The target is a DNA-binding protein from Pseudomonadota: MTSNSEALTPEQVKQNLRAQGKTLKQVALENNLEPSDVYKVMNGSRKGLYGKGHEIAVLLGLKAKPETVS

The starting binder is an antibody Fv: VH: QVQLQQPGTDLVKPGASVKLSCKASGYSITFYYAHWVKQRPGQGLEWIGNIRIVIDYVNQNEKFKNKATLTVDKSSSTAYMHLSSLTSEDSAVYYCAISSTNELYWGQGTTLTVSS VL: DIVMTQSQKFMSTSVGDRVSVTCKASQNVGNAAAWYQQKPGQSPKALIYSASNRYSGVPDRFTGSGSGTDFTLTISDVQSEDLTEYFCEQDKRYPYTFGGGTKLEIK

The predicted pose of the binder on its target:
């Protein structure tokens, strides 16, 4: 039960949050993250390859956690 | 270390609803999935679904789409599964599990009995 | 749904032996297979993820192997506490599915 069958797209994440009445800002603040960092990862300005950007991408479901499944 | 607390038993009548809980302690679960698994007496394991905790994204076994509703309360680190319209077929042990790519923790299970 | 088949419901072994539990997927699942141990009256215990990786704290005598459709859990130097039930699982596609289980018994 540890394999993530599919990473989510930014659109899937946005649609899901909208259906729940939540914003990216609320998700960021709930997780002690800067909203601007979350926005940058979601719009592609910050790549989620390493460091903080990777942590945010994993948190949002856009990528698997470190030690990525290929 | 992560520990998952589930009530040991619950006894309910047919047609009722129940909300099963799974409280995580000792660790932040923000990067994790919460899964629910059904095991009927003398039978194997059946995956009900999971929820991606931070974004409340639910992936559910189609078999359970009209039976189970998965939620999480992040402030209390508690996952919930709501079971509706209970029948004797819903009598089982229900496990929660919390996962990441290389970590998996199981609760001890709640034995649900649906009986007149 | 992907069906996971453990063709042997029961296997007899002795303490100190080497035993292999097999599992077959109805479709190619790559390396997305896991193994669990379950003792009577207890929750499952995670042993193997991604076909061959042990979870932290799992003894070295447990080895997972295989890919695609054929998976094996090998227990070397069987201990008395290992004489219990084992389940495979695929986690390639939703819904995740489990094998029917294999009980290891004393010979």

The site has two parts. The target's N-terminal tail lies between the antibody chains, with Met1 surrounded by residues from both. A helical surface bearing target Asn16, Gln20, Asn31 and Leu59 meets mainly the heavy chain's CDR-H2 loop.

Numbering is sequential along each chain. Binder residues are marked heavy or light, and unmarked residues belong to the target. All structures and effects on binding are computed, so treat them as plausible estimates rather than measurements.

## Trial 1

In CDR-L3, light Glu89 rests against Met1 and hydrogen-bonds to its backbone. Give a verdict on light glutamate 89 to isoleucine: tighter, looser, or the same binding?

Result: Looser, by prediction. The variant has no reliable modelled pose, but isoleucine's side chain cannot make that hydrogen bond, a likely cost.

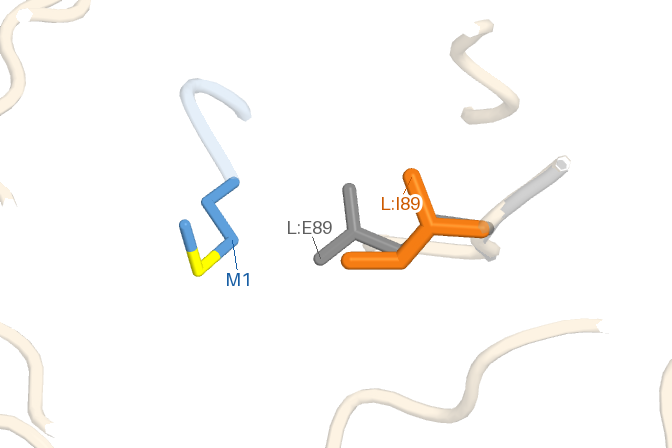
Light glutamate 89 to isoleucine, overlaid on the earlier pose beside Met1, with the old side chain gray, the new one orange and the target blue. These views use one predicted model apiece and draw its polar contacts as dashes; the text counts only contacts that most of the models share.

## Trial 2

This trial combines heavy tyrosine 33 to arginine, heavy tyrosine 57 to glutamate and heavy alanine 97 to isoleucine. The original residues respectively hydrogen-bond to Asn4, lie against Leu8 and Asn16, and graze Met1. Would the variant lose grip on the target?

Result: Yes, its predicted grip loosens. No dependable structure emerges, and the blame cannot be assigned to any one substitution.

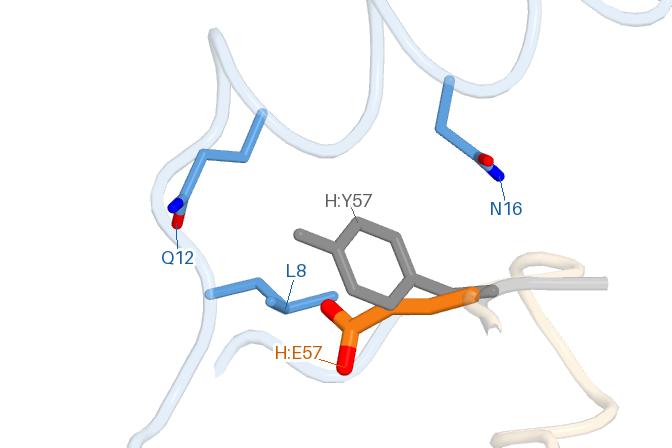
Heavy tyrosine 57 to glutamate, overlaid on the earlier pose near Leu8, Gln12 and Asn16.

## Trial 3

Heavy Ser100, in CDR-H3, only brushes Thr2. Does changing heavy serine 100 to asparagine outperform the running best at binding?

Result: No, it is predicted to underperform. Its placement is uncertain, and serine's faint contact does not explain the loss.

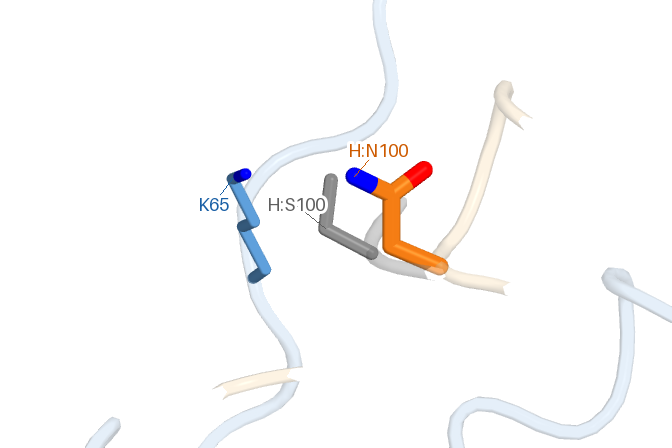
Heavy serine 100 to asparagine, shown with Lys65.

## Trial 4

In CDR-H2, heavy Val54 sits against Asn31 and Leu59. Does heavy valine 54 to leucine make binding tighter, looser, or the same?

Result: Looser, as modelled, with no trustworthy pose. Both side chains are hydrophobic, so leucine's extra length or different branching may be the problem.

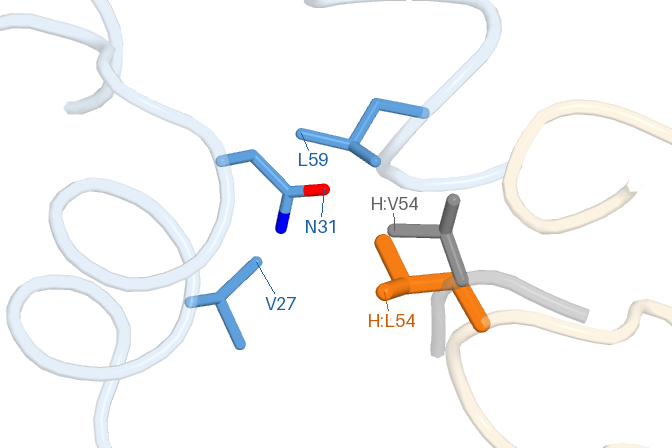
Heavy valine 54 to leucine, with Val27, Asn31 and Leu59.

## Trial 5

Light Asp91, in CDR-L3, hydrogen-bonds to the backbone of Met1, Thr2 and Ser3 and leans on Ser3. Would changing light aspartate 91 to serine cost grip?

Result: Yes, the grip is expected to loosen. The complex cannot be modelled with confidence. A short, neutral serine probably cannot replace a carboxylate that accepts hydrogen bonds along the tail.

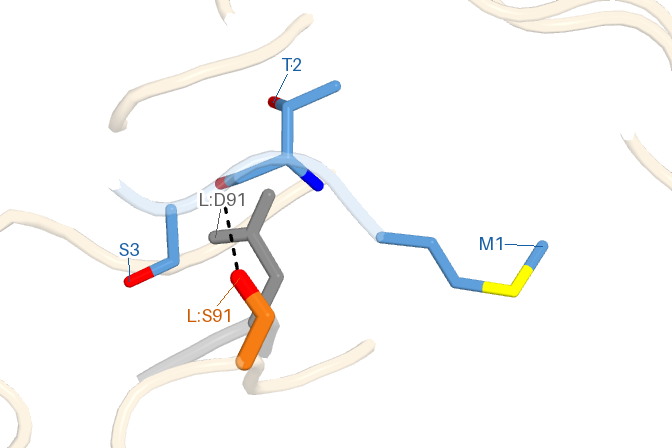
Light aspartate 91 to serine, with Met1, Thr2 and Ser3.

## Trial 6

Heavy Asp56, in CDR-H2, forms a salt bridge with Lys22, touches Gln20 and hydrogen-bonds to it through its own backbone. Does heavy aspartate 56 to glutamate outperform the running best?

Result: Yes, by a wide predicted margin, and it becomes the running best. Glutamate keeps the salt bridge and hydrogen bond, though it stops packing against Gln20 and approaches the like-charged Glu30. Elsewhere, heavy Tyr32 gains contact with Leu59 and Pro66, heavy Arg52 bonds to the Lys63 backbone, and light Tyr55 loses its packing against Thr2. The longer side chain may let the heavy chain settle better while still reaching Lys22.

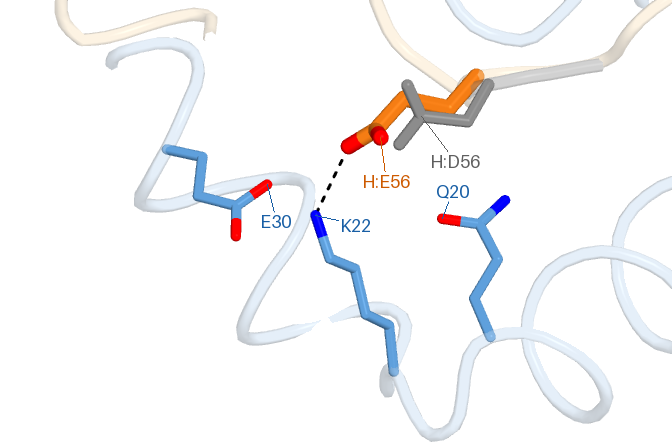
Heavy aspartate 56 to glutamate, with Gln20, Lys22 and Glu30.

## Trial 7

Next along CDR-H2, heavy Tyr57 lies against Leu8 and Asn16. Give a verdict on heavy tyrosine 57 to leucine: tighter, looser, or the same?

Result: Far looser in the prediction, which finds no convincing pose. Leucine may be a poor substitute for the broad face of the ring.

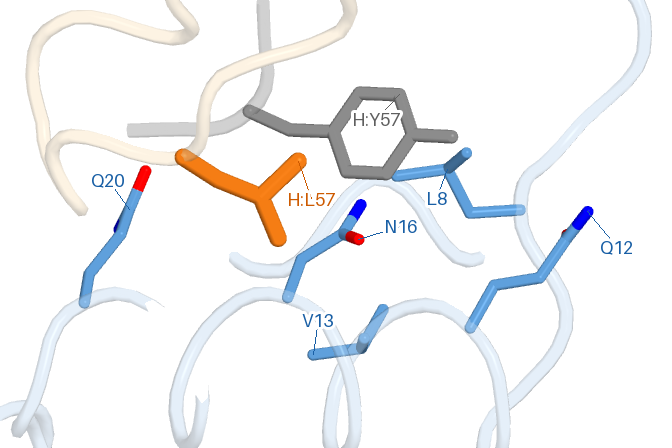
Heavy tyrosine 57 to leucine, with Leu8, Val13, Asn16 and Gln20.

## Trial 8

In the running best, heavy Tyr33 of CDR-H1 merely grazes Ala64. Would heavy tyrosine 33 to threonine weaken the grip?

Result: Yes, the computed grip loosens greatly. Threonine just reaches Asn4. Despite some gains elsewhere, neighbouring heavy Tyr32 loses its packing against Val58, Leu59 and Pro66, so the removed ring may help position the loop.

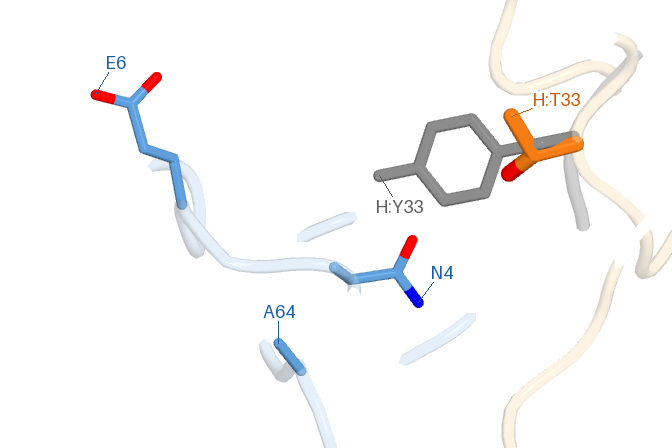
Heavy tyrosine 33 to threonine, with Asn4, Glu6 and Ala64.

## Trial 9

The substitutions are heavy isoleucine 55 to asparagine, light tyrosine 49 to tryptophan and light aspartate 91 to asparagine. Heavy Ile55 nestles against Val13 and Leu60, its backbone bonding to Asn16 and Gln20. Light Tyr49 brushes Thr2, and light Asp91 hydrogen-bonds along Met1 to Ser3. Does the variant outperform the running best?

Result: No, it is predicted to fall far short, and its pose is unresolved. Losing a hydrophobic side chain at the helices or a charge at the tail could each matter, but the effects are not separated.

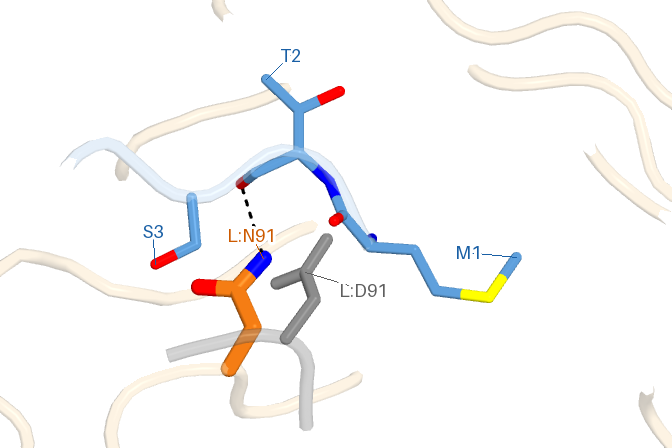
Light aspartate 91 to asparagine, with Met1, Thr2 and Ser3.

## Trial 10

This trial joins heavy tyrosine 32 to arginine, light alanine 32 to tyrosine and light tyrosine 55 to phenylalanine. Heavy Tyr32 contacts Val58, Leu59 and Pro66, light Ala32 in CDR-L1 grazes Ser3, and light Tyr55 in CDR-L2 hydrogen-bonds to Thr2. Is binding tighter, looser, or the same?

Result: Tighter, by prediction, and all three carry forward. Heavy Arg32 keeps only the Val58 contact, light Tyr32 covers Ser3 and Ser5, and light Phe55 rests against Thr2. Heavy Arg52 trades bonds to the Lys63 and Ala64 backbone for one to Asn4. Fuller packing around the tail may explain the gain, though no substitution earns the credit alone.

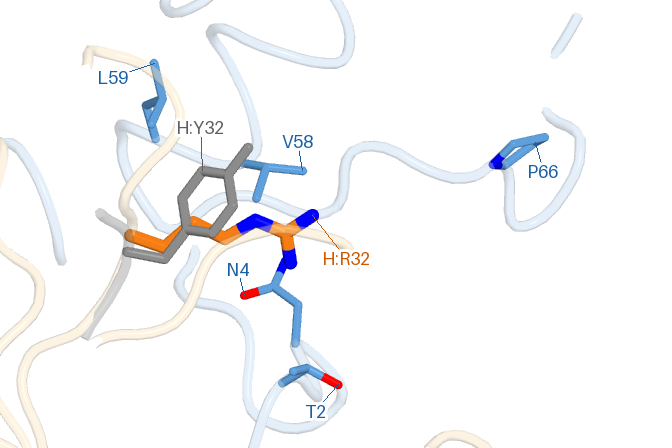
Heavy tyrosine 32 to arginine, with Thr2, Asn4, Val58, Leu59 and Pro66.

## Trial 11

Heavy Glu56 pairs with Lys22 while lying near Glu30. Would changing heavy glutamate 56 to isoleucine cost grip?

Result: Yes, the modelled grip loosens. Isoleucine packs against Gln20, and its backbone takes over the bonds to Asn16 and Gln20 from heavy Ile55. These contacts apparently do not repay the lost salt bridge.

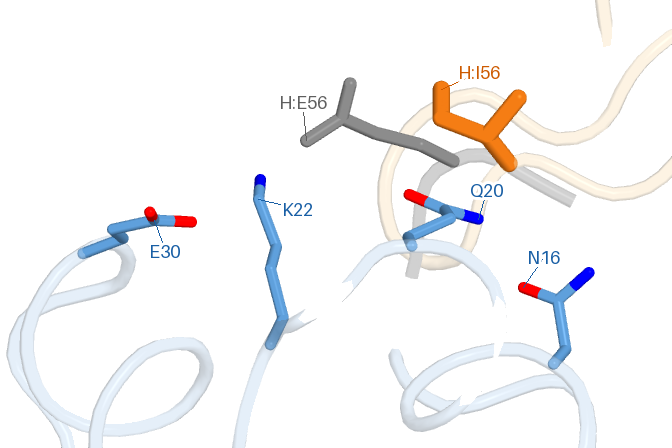
Heavy glutamate 56 to isoleucine, with Asn16, Gln20, Lys22 and Glu30.

## Trial 12

Light Arg93, in CDR-L3, makes only glancing contact with Ser5 and Glu6. Does light arginine 93 to lysine outperform the running best?

Result: No, they are predicted to perform alike, and arginine stays. Lysine keeps the positive charge and the same faint contacts, which probably explains the tie.

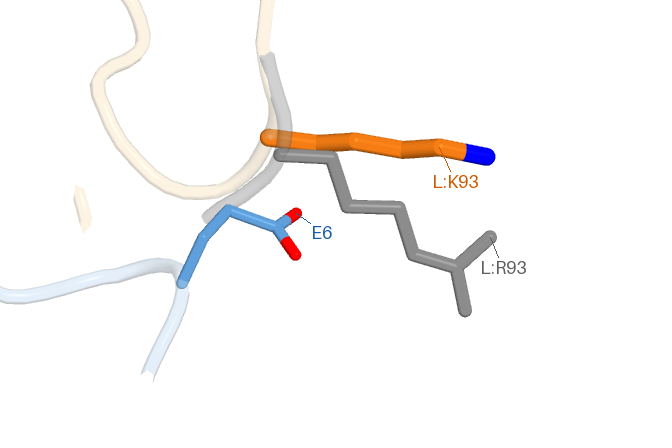
Light arginine 93 to lysine, with Glu6.

## Trial 13

In CDR-H3, heavy Ser99 hydrogen-bonds to the Met1 backbone and touches Thr2. Give a verdict on heavy serine 99 to asparagine: tighter, looser, or the same?

Result: Tighter, as computed, and this becomes the running best. Asparagine keeps the Thr2 contact but loses the hydrogen bond. The benefit may be indirect: heavy Arg32 gains a salt bridge with Glu55, and both it and heavy Thr30 now pack against Leu59.

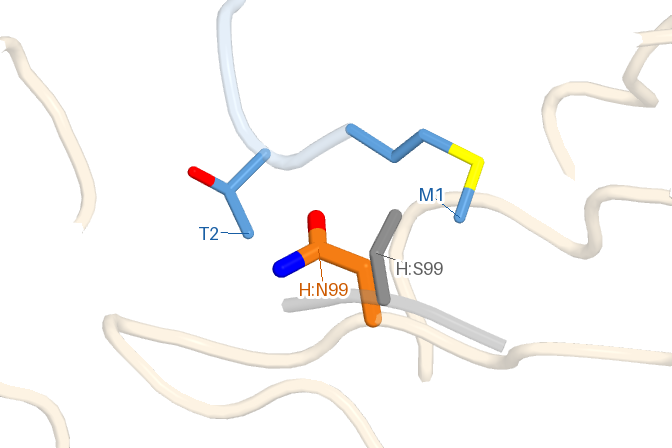
Heavy serine 99 to asparagine, with Met1 and Thr2.

## Trial 14

Here heavy tyrosine 57 to tryptophan accompanies light tyrosine 32 to aspartate and light tyrosine 94 to proline. The first tyrosine contacts Leu8 and Asn16, the second Ser3 and Ser5, and the third Glu6, to which its backbone also bonds. Would the variant lose grip?

Result: Yes, its predicted grip loosens sharply. Tryptophan retains both contacts, but light Asp32 and light Pro94 scarcely reach the target. Proline also lacks a backbone NH to donate. A poorer hold on the tail is plausible, though no substitution is tested alone.

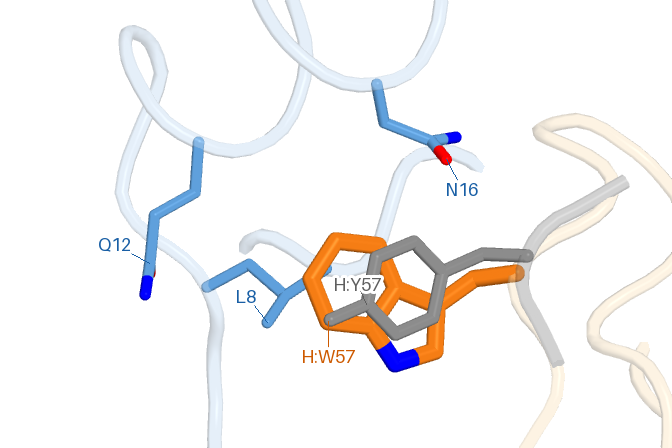
Heavy tyrosine 57 to tryptophan, with Leu8, Gln12 and Asn16.

## Trial 15

This variant carries heavy tyrosine 57 to serine, heavy threonine 101 to isoleucine and light tyrosine 96 to serine. Heavy Tyr57 meets Leu8 and Asn16, heavy Thr101 hydrogen-bonds to Glu55, and light Tyr96 flanks Met1 and bonds to Ser3. Does it outperform the running best?

Result: No, it is expected to underperform badly. The pose shifts, heavy Ser57 makes no lasting contact, and light Ser96 only skims Met1. Heavy Ile101 meets Val58 and Lys65 instead of Glu55, and heavy Arg32 loses its salt bridge. Removing two rings probably contributes, but their share is unknown.

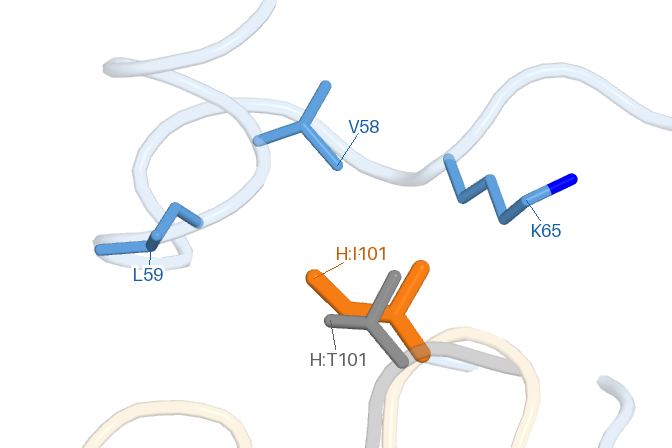
Heavy threonine 101 to isoleucine, with Val58, Leu59 and Lys65, the old binder overlaid on the new pose.

## Trial 16

Heavy Glu56 still forms its salt bridge with Lys22, close to Glu30. Does heavy glutamate 56 to glycine make binding tighter, looser, or the same?

Result: Far looser, by prediction. Glycine hardly touches Asn16 and Gln20, and the bridge to Lys22 disappears along with heavy Arg32's bridge to Glu55. Added loop flexibility and lack of packing may explain why glycine fares worse than isoleucine.

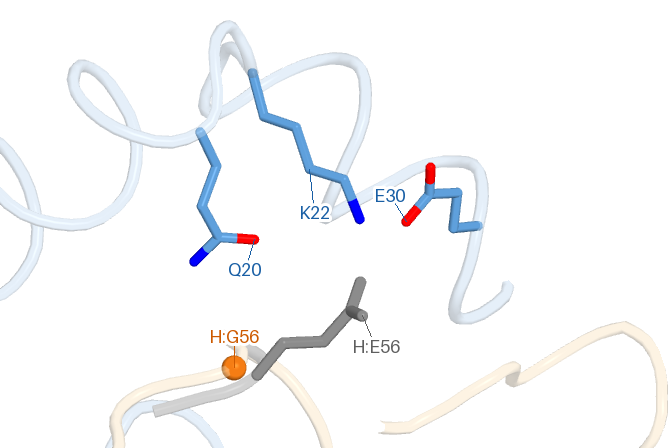
Heavy glutamate 56 to glycine, with Gln20, Lys22 and Glu30.

## Trial 17

Heavy tyrosine 57 to leucine returns, now on the updated running best, where the ring still meets Leu8 and Asn16. Would this variant lose grip?

Result: Yes, the modelled grip loosens greatly. Leucine reaches both residues, but heavy Tyr33 loses its bond to Asn4, heavy Arg52 its bond to the Glu6 backbone, and heavy Arg32 its contact with Leu59. Tyrosine may therefore support the surrounding interface as well as its own contacts.

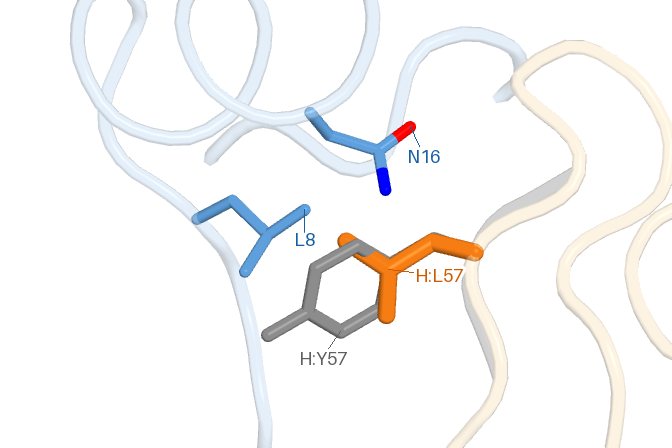
Heavy tyrosine 57 to leucine, with Leu8 and Asn16.

## Trial 18

Heavy Val54 fits against Asn31 and Leu59, with its backbone bonded to Asn31. Does heavy valine 54 to glutamine outperform the running best?

Result: No, its predicted binding is far weaker. Glutamine keeps Leu59 but loses Asn31, while heavy Thr30 and heavy Arg32 lose their packing against Leu59. Together with the leucine result at this position, this suggests a space suited to a compact side chain.

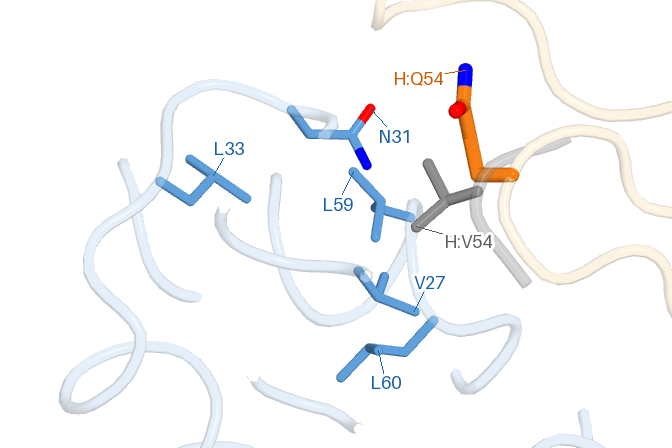
Heavy valine 54 to glutamine, with Val27, Asn31, Leu33, Leu59 and Leu60.

## The final design and what the target wants

The overall best comes from trial 13 and is predicted to bind far better than the start, with a confidently modelled interface. Its new residues are heavy Arg32, heavy Glu56, heavy Asn99, light Tyr32 and light Phe55.

Final sequence: VH: QVQLQQPGTDLVKPGASVKLSCKASGYSITFRYAHWVKQRPGQGLEWIGNIRIVIEYVNQNEKFKNKATLTVDKSSSTAYMHLSSLTSEDSAVYYCAINSTNELYWGQGTTLTVSS VL: DIVMTQSQKFMSTSVGDRVSVTCKASQNVGNYAAWYQQKPGQSPKALIYSASNRFSGVPDRFTGSGSGTDFTLTISDVQSEDLTEYFCEQDKRYPYTFGGGTKLEIK

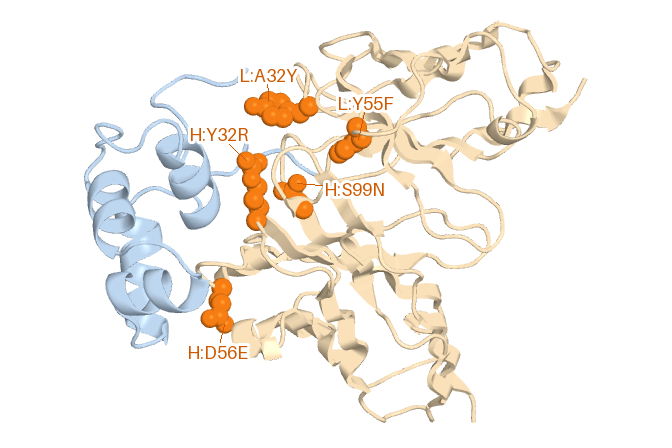
The final complex, with the target pale blue, the binder pale orange and the side chains that differ from the start as orange spheres.

At the tail, the predictions favor a largely hydrophobic pocket for Met1, lined by heavy Val37, heavy Trp47, heavy Leu104, heavy Trp106, light Tyr96 and light Phe98. Acidic side chains at light 89 and light 91 hold the target's backbone. Asparagine is preferred to serine at heavy 99, beside Thr2. Light Tyr32 and light Phe55 supply aromatic packing, though their benefit is seen only together with heavy Arg32, which pairs with Glu55 in the final design.

At the helices, the predictions favor compact valine at heavy 54, hydrophobic isoleucine at heavy 55, glutamate at heavy 56 to reach Lys22, and tyrosine at heavy 57. They argue against lengthening heavy 54, removing the acids at heavy 56, light 89 or light 91, and shrinking the tyrosines at heavy 33 or heavy 57, even when the direct contacts look minor or replaceable.